Side-chain changes in a nanobody against a LytTR family regulator

The target is a LytTR family transcriptional regulator from Chitinophagaceae, possibly just one domain of it: MMTTLMNEKDTKKRTRILVKKGVEYILLKLEDVVFFYTEEKLVFAIDKMKQKYVVDKNLSMLEAGLDNTVFFRANRKYIVNINFVKGYKPYQKVKLIVDMTLPDLNHSIIVSQETAPYFRKWIAEM

The starting binder is a nanobody, numbered sequentially along its chain rather than by an antibody scheme: QVQLVESGGGLVQAGGSLRLSCAASGSNFRLRNKGWYRQAPGKQRELVAAITGRGRIVYADSVKGRFTLSRDNAKNTVYLQMNSLKPEDTAVYYCNVGGYGGYWGQGTQVTVSS

Co-folded model of the target and the binder:
């Protein structure tokens, strides 16, 4: 579930997503999400404090409902937030590996050869 | 600013068809996620169909096989062809650019009678 919170002073929209941590249901600000990813048929969000939450949507549904100037589907496992991307570098010649601004995330986010041109364009247009 | 104008809604009998159109102005439409959401009274707004910036189309399970999303980038327009309509498809349909936190049209009512 995503919802938009607006106020009259700010023309930008602030969207939150309903997530679960343990028994708690939390409305997490999308701007605080570092990336979404899949693992063992579950979908998770990692926030800027490195907290992990369960998301009750598959990545394709998330991708469609997200602002794609901010979020990019890096591969079938990851959707990354541009505001937490430090850069990227070559990986195994034809792929890219994404460098995140937060240290010690313990996730390798690899962009395939097929996706790399789209990722470069996405980064460059920022 | 982006302005979105929906058209094509109306009253139709179950089993019928409608075609929704959404024309966008004032922004680069081609590369943005775009599509249609709907909201029935007392329910949350839900994704119906969207096309991602890379061109992948996603449908809600409830409409797969019945609805077809298409686009005309030259006209900054997205279309939703709705076939085999059911009473449960009754809702206000909203055009969207940029996902939940993006830009929304004013909505067009679709009413499917039995």
């Amino acid at each position: 579930m995503m919802t938009t919170l607006m106020n009259e002073k700010d023309t930008k929209k602030r969207t939150r997503i309903l997530v679960k941590k343990g028994v708690e249901y939390i409305l997490l600000k999308l701007e605080d999400v570092v990336f979404f990813y899949t693992e063992e048929k579950l979908v998770f969000a990692i926030d800027k404090m490195k907290q992990k939450y369960v998301v009750d949507k598959n990545l394709s549904m998330l991708e469609a409902g997200l602002d794609n100037t901010v979020f990019f589907r890096a591969n079938r496992k990851y959707i990354v937030n541009i505001n937490f991307v430090k850069g990227y570098k070559p990986y195994q010649k034809v792929k890219l590996i994404v460098d995140m601004t937060l240290p010690d995330l313990n996730h390798s986010i690899i962009v395939s050869q097929e996706t790399a041109p789209y990722f470069r364009k996405w980064i460059a247009e920022m | 600013q982006v302005q979105l104008v929906e058209s094509g809604g109306g009253l139709v009998q179950a089993g019928g068809s409608l075609r929704l159109s959404c024309a966008a102005s004032g922004s680069n439409f081609r590369l943005r996620n775009k599509g249609w959401y709907r909201q029935a009274p007392g329910k949350q707004r839900e994704l119906v169909a969207a096309i991602t910036g890379r061109g992948r189309i996603v449908y809600a399970d409830s409409v797969k096989g019945r609805f077809t999303l298409s686009r005309d980038n030259a006209k900054n327009t997205v279309y939703l062809q709705m076939n085999s309509l059911k009473p449960e498809d009754t809702a206000v349909y909203y055009c969207n650019v940029g996902g939940y936190g993006g830009y929304w049209g004013q909505g067009t009512q679709v009413t499917v009678s039995s």

Every structure and every effect on binding described here comes from computation, not from experiment.

The first design is Y100S+G101P, in the binder's CDR3. Y100 packs against target M2 and G65 and hydrogen-bonds through its backbone to T4 and G65, while G101 only grazes the target. Modelled in the complex, the variant is seemingly a weaker binder. The pose moves, and S100 keeps only the backbone bond to G65. Losing the ring probably costs packing, though proline's restriction of the loop may also matter. The starting nanobody remains the current lead.

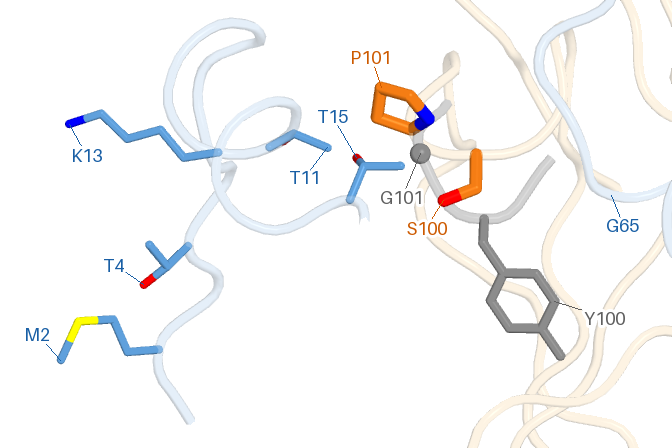
Y100S+G101P near target M2, T4 and G65, with old side chains in gray, new ones in orange and target residues in blue. Each close-up shows one of several predicted models, with close polar atoms joined by dashes; a bond that most other predictions lack is treated as absent in the text.

Next comes N33R+T52L. In CDR1, N33 hydrogen-bonds to the backbone of target E63 and L66 and also engages N68; in CDR2, T52 packs against E63. If we introduce both, the prediction is much looser binding, with no reliable placement on the target. Two compact polar residues have become larger, and I suspect there is little room for that here.

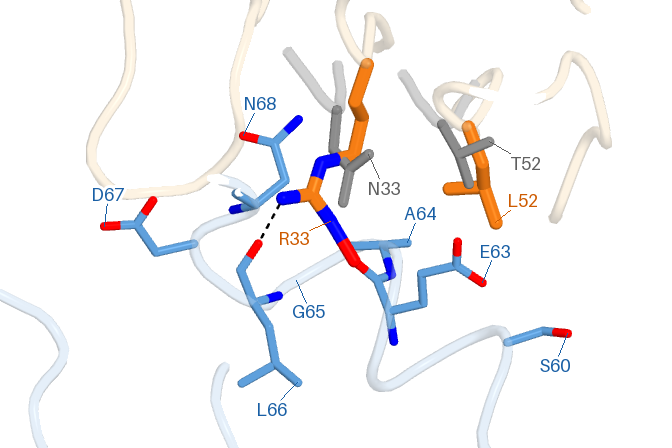
N33R+T52L with target E63, L66 and N68.

In R32T+G53L, CDR1 gives up an arginine that forms a salt bridge with target D67 and rests on T69, and CDR2 a glycine that brushes N68. Adding this pair should, by the model, make binding much weaker. T32 finds no lasting partner. L53 reaches target F72 and Y118, but the nanobody shifts and loses hydrogen bonds to N68 and L66. The new contacts apparently do not repay those losses.

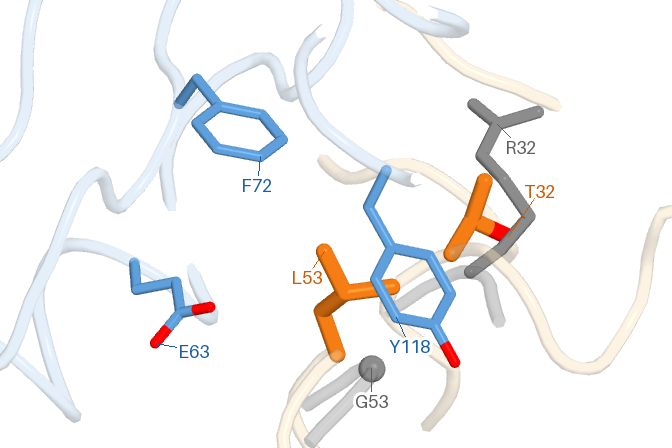
R32T+G53L with target E63, F72 and Y118, the old binder laid onto the new pose.

G99H+G101Q puts side chains on two CDR3 glycines, G99 lying lightly against target A64 to L66 and G101 near T4, K13 and T15. The modelled variant is seemingly a far weaker binder, and no convincing complex emerges. Glycine permits close approach and unusual backbone angles, so it can matter even when it touches little.

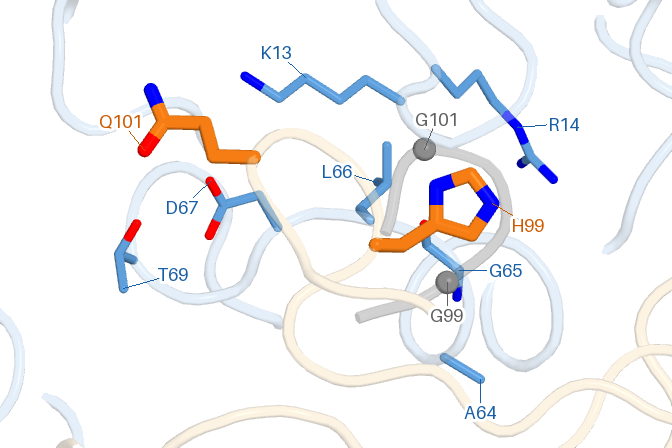
G99H+G101Q with target K13, A64, G65 and L66.

R54L+R56D replaces two CDR2 arginines. R54 hydrogen-bonds to target T115 and packs on it and Y118, while R56 sits near another positive charge, target R73. With these substitutions we see tighter predicted binding. The nanobody resettles, with L54 against target R73, N75 and R76, and D56 forming a salt bridge to R76 and a hydrogen bond to S60. Binder R32 leaves D67, while F29 and R30 reach the target's C-terminal helix. The likely gain is that a basic patch now faces an acid and a neutral side chain instead of two like charges, although the substitutions cannot be credited separately. This becomes the current lead.

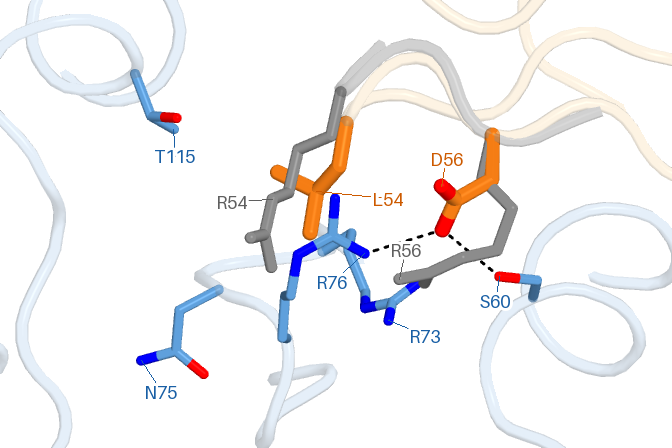
R54L+R56D with target S60, R73, N75 and R76, the old binder laid onto the new pose.

On that background comes R30S+G101P. Binder R30 lies along target K121, W122 and E125, pairing with the glutamate, and G101 skims D67 and T69. The model says adding these should weaken binding. S30 keeps some packing but has only a hydrogen bond to E125, P101 meets target K13 and D67, and binder N33 loses a bond to N68. Weaker polar contacts or a stiffer CDR3 could each be responsible.

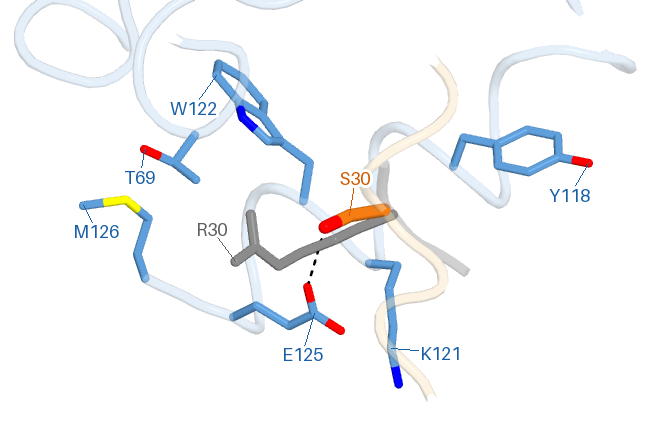
R30S with target K121, W122 and E125.

R32G+G101L removes the binder arginine that now packs on target Y118 and enlarges the glycine beside D67 and T69. In the model, this variant is a much weaker binder, without a dependable pose. Stripping the Y118 contact and crowding CDR3 are both plausible causes.

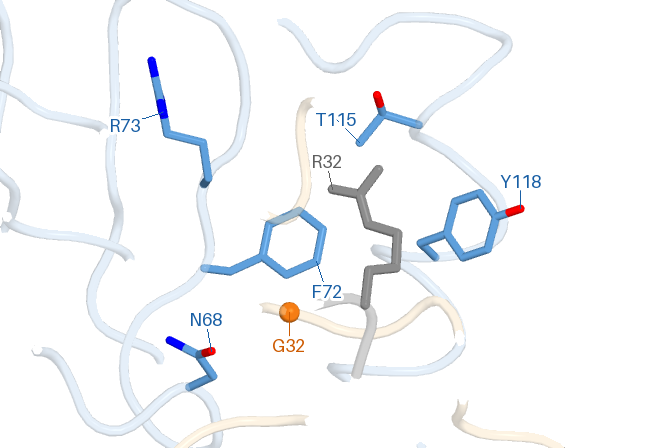
R32G with target N68, F72 and Y118.

R32K+G98M changes that same arginine on Y118, along with a CDR3 glycine whose backbone pairs with that of target N68. If we make both changes, predicted binding tightens. K32 still rests on Y118, and M98 keeps the backbone bond while adding packing against N68. The pose adjusts so that the binder's G99 and G101 backbones hydrogen-bond to N68 and D67, although R30 lets go of W122 and E125. CDR3 appears better seated along this target loop. The design, which retains L54 and D56, is now the current lead.

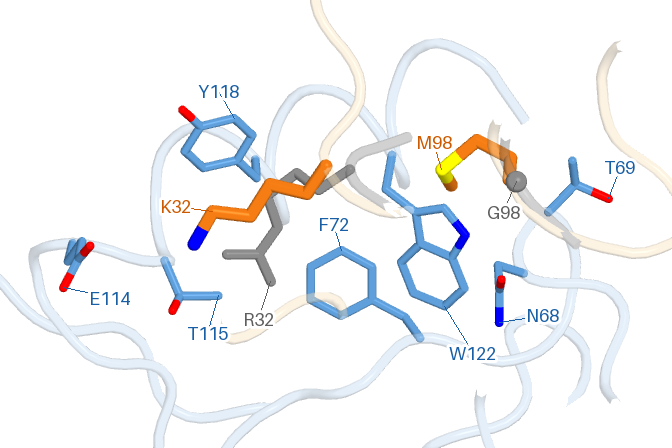
R32K+G98M with target N68, T69 and Y118.

G99A+G101D alters the two glycines that bond to target N68 and D67. Adding it is expected to make binding far weaker. Both new residues make only glancing contact, and as the pose moves, binder M98 and Y100 lose their backbone bonds too. Even a methyl may disturb this close fit, and aspartate beside target D67 could add repulsion.

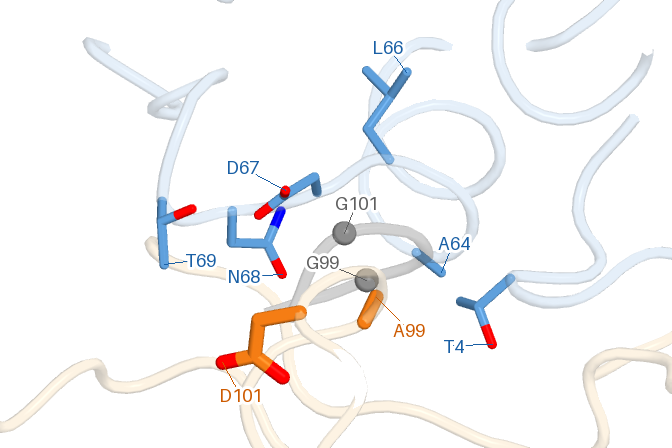
G99A+G101D with target L66, D67 and N68.

In R30N+G99R, the outgoing arginine by now only brushes target Y118, while the glycine bonds to N68. The computed complex suggests a much weaker binder. N30 has no steady partner, R99 hardly reaches N68, and binder Y100 and G101 come away from target G65 to D67. Since the damage centres on CDR3, position 99 is the likelier culprit.

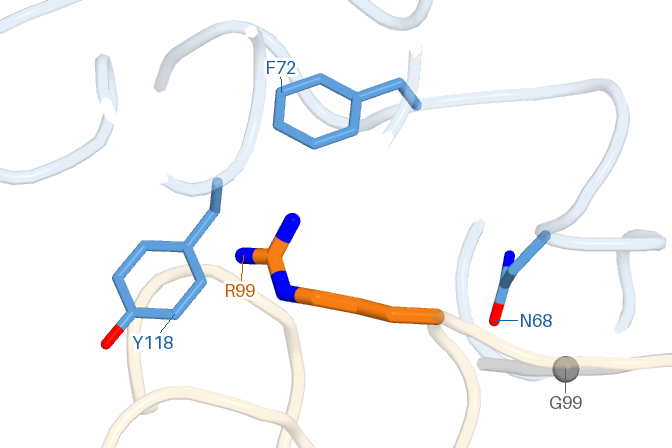
G99R with target N68, F72 and Y118, the old binder laid onto the new pose.

K32R+L54F restores arginine where lysine meets target Y118 and puts a ring where leucine lies on R73, N75 and R76. Introducing the pair gives looser predicted binding. In a shifted pose, R32 adds packing on target F72 and a bond to the R73 backbone, and F54 trades R76 for A74. The contacts look at least as good, so they do not explain the decline.

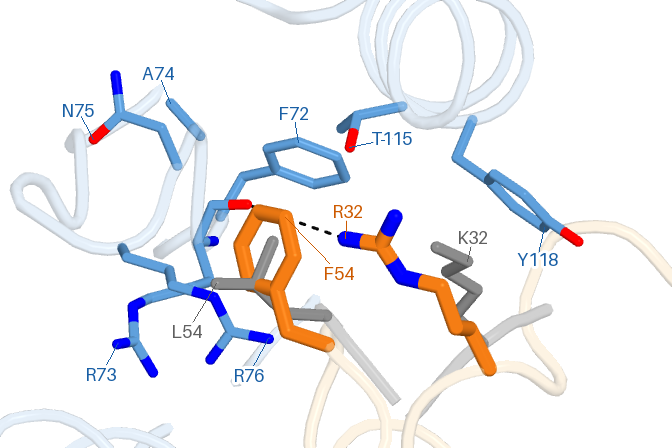
K32R+L54F with target F72, R73, N75, R76 and Y118.

G53K+M98L changes two residues that hydrogen-bond through their backbones, G53 to target E63 and M98 to N68, on which it also packs. By prediction, adding them should weaken binding greatly. Those contacts survive, and K53 reaches target F72 and R73, but the pose changes: binder K32 leaves Y118, and N33 loses its bond to E63 and its packing on N68. As with leucine earlier, a large side chain at 53 may push CDR1 out of place.

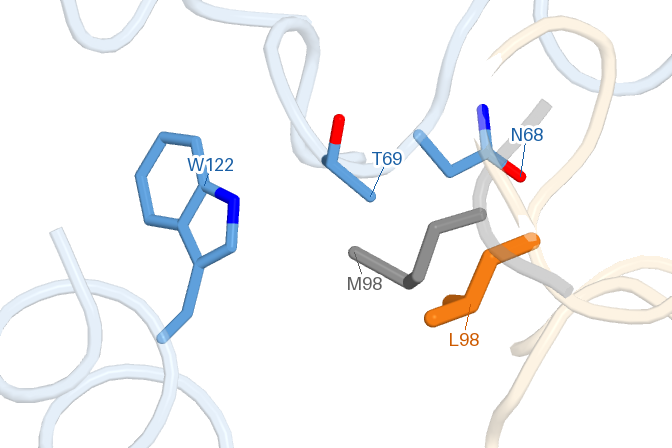
M98L with target N68, T69 and W122.

V58T+G102S adds hydroxyls at a CDR2 valine that packs on target S60 and a CDR3 glycine that grazes D67 and T69. The modelled variant seems a far weaker binder and finds no trustworthy pose. Threonine is nearly valine's shape, so polarity at 58 or lost flexibility at 102 may be at fault.

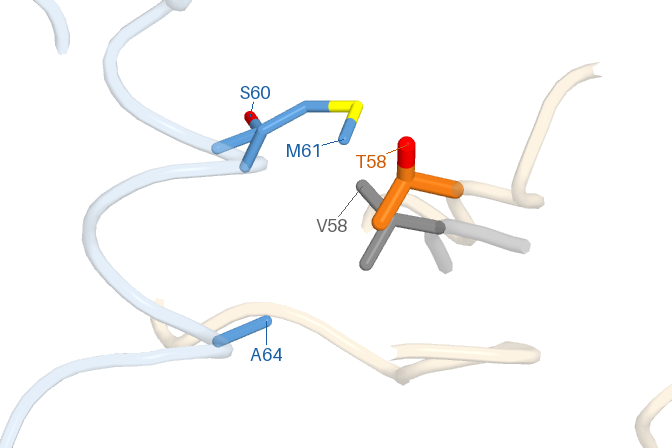
V58T with target S60, M61 and A64.

With T52I+G101S, the binder residues replaced are the threonine against target S60 and E63 and the glycine bonded to D67. If we introduce these, computed binding is much looser and the placement becomes uncertain. Isoleucine keeps the branching but swaps a hydroxyl for hydrocarbon beside polar partners, and serine may constrain the CDR3 backbone.

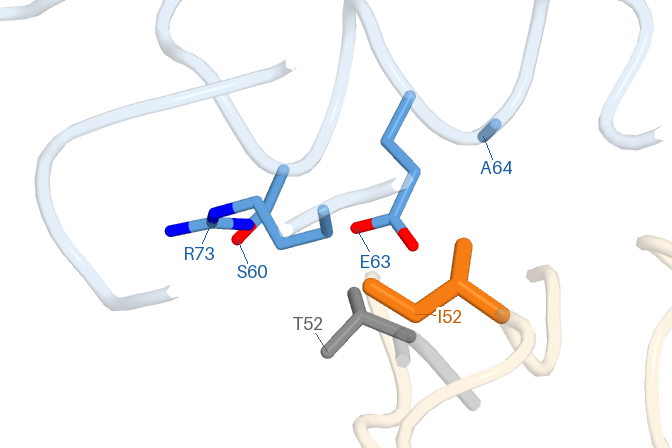
T52I with target S60, E63 and A64.

V58T+M98S makes two greasy binder residues polar: the valine on target S60 and the methionine on N68. Adding it should make binding much weaker, according to a model that yields no settled complex. Serine could not cover N68 as methionine does. Both designs containing V58T fare badly, which casts suspicion on it without isolating it.

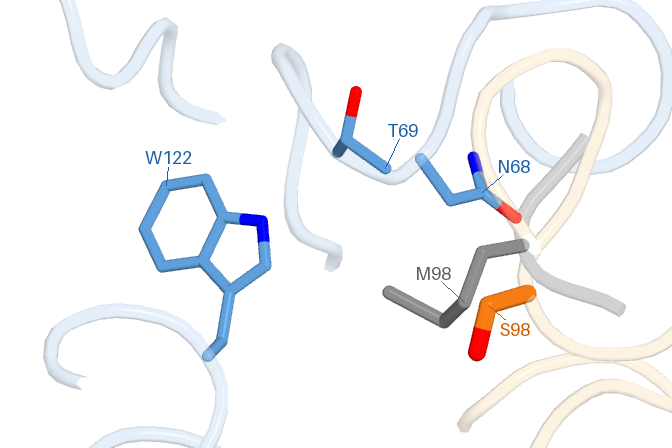
M98S with target N68, T69 and W122.

Y59Q+G101Q replaces a CDR2 tyrosine at the fringe of target M61 and the glycine that bonds to D67. This variant is predicted to be a far weaker binder, with no credible docking arrangement. Y59 contributes little directly, so I lean toward position 101, though the tyrosine could be supporting the nanobody's own structure.

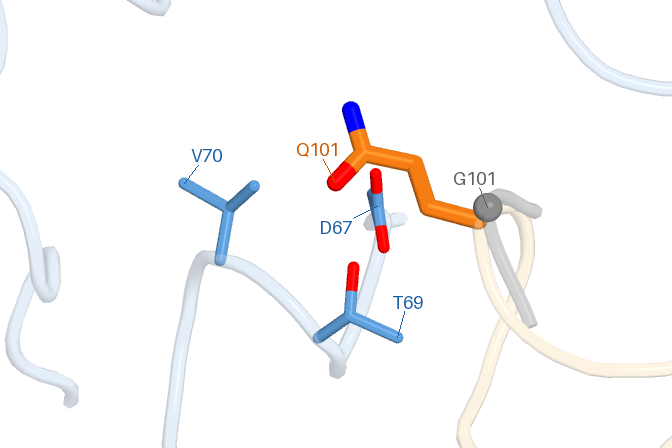
G101Q with target D67, T69 and V70, the variant laid onto the earlier design's pose.

G99E+Y103M pairs a change at the glycine bonded to target N68 with one at a CDR3 tyrosine that has no regular target contact. Introducing them, we see much looser binding in the model. The pose moves, E99 ends up near the like charge of target E125, and binder M98 and Y100 lose their backbone bonds. M103 also makes no steady contact. Again, a side chain at 99 seems to unseat CDR3.

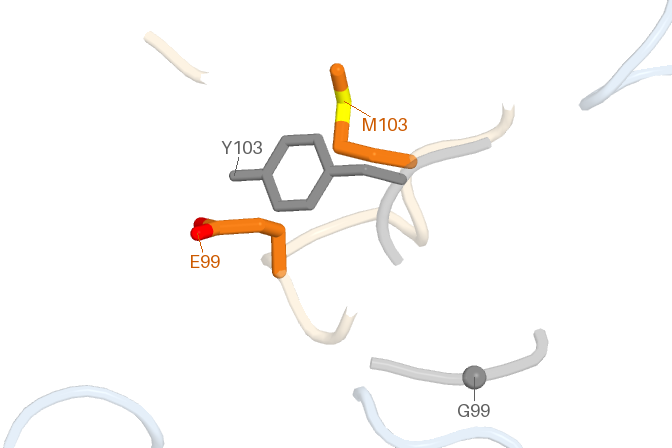
G99E+Y103M, the old binder laid onto the new pose, with no target residue close enough to be drawn.

F29S+N33K lies wholly in CDR1, where F29 no longer holds the target and N33 hydrogen-bonds to E63 and packs on N68. Adding these is expected to weaken binding sharply. K33 bonds to N68 instead of pairing with E63, and binder T52 loses its E63 packing as well. A longer, charged residue seems a poor stand-in for asparagine, although losing the phenylalanine might also reshape the loop.

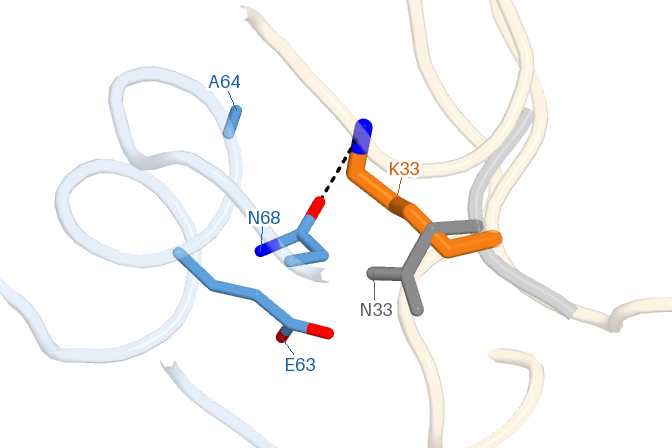
N33K with target E63, A64 and N68.

T52Y+Y103N changes the threonine against target S60 and E63 together with the CDR3 tyrosine that lacks a steady partner. The modelled variant is seemingly a much weaker binder and cannot be placed with confidence. Leucine, isoleucine and tyrosine at 52 have all accompanied this result, which suggests a site with little tolerance for bulk.

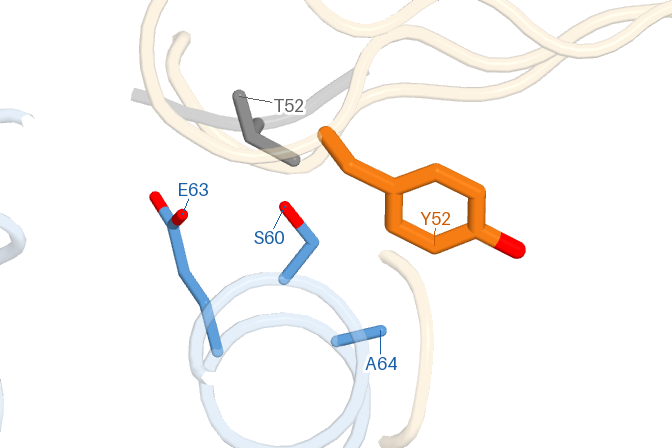
T52Y with target S60, E63 and A64.

The best design overall is therefore the current lead, carrying R32K+R54L+R56D+G98M. It is predicted to bind far better than the starting nanobody, with a confidently modelled interface.

Its sequence is: QVQLVESGGGLVQAGGSLRLSCAASGSNFRLKNKGWYRQAPGKQRELVAAITGLGDIVYADSVKGRFTLSRDNAKNTVYLQMNSLKPEDTAVYYCNVMGYGGYWGQGTQVTVSS

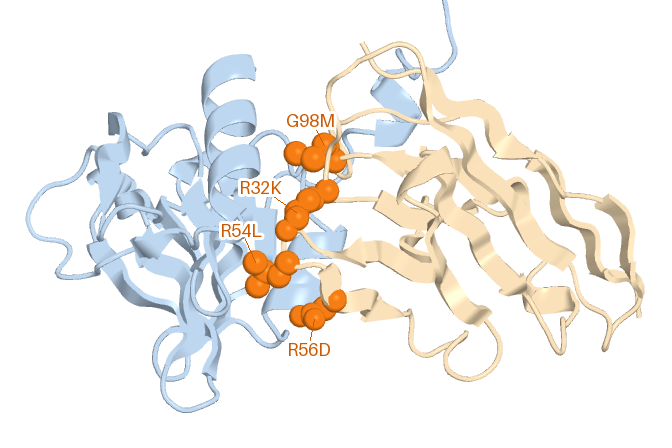
The whole final complex, with the target in pale blue, the binder in pale orange and side chains that differ from the start as orange spheres.

What the predictions favor is a close fit along the target's S60 to N68 helix and loop, with complementary chemistry at the neighboring basic patch. In CDR2, that means leucine at 54 against target R73, N75 and R76, and aspartate at 56 to pair with R76, rather than two arginines. Small residues suit the helix: T52 against target S60 and E63, G53 bonding to E63, and nonpolar V58 on S60. In CDR1, the favored residues are a short amide at 33, spanning target E63 and N68, and lysine at 32 on Y118. The binder's framework adds Y37 and L47 around target A64 and M61, and W104 on T11.

CDR3 works largely through backbone hydrogen bonds to target L66, D67 and N68. The models prefer methionine at 98 and tyrosine at 100 for packing, with glycines at 99 and 101. They argue against side chains on those glycines, extra bulk at 52 or 53, long basic residues at 33 and, more tentatively, a polar residue at 58. Since every substitution came with a partner, these preferences are inferences, firmest where several different replacements point the same way.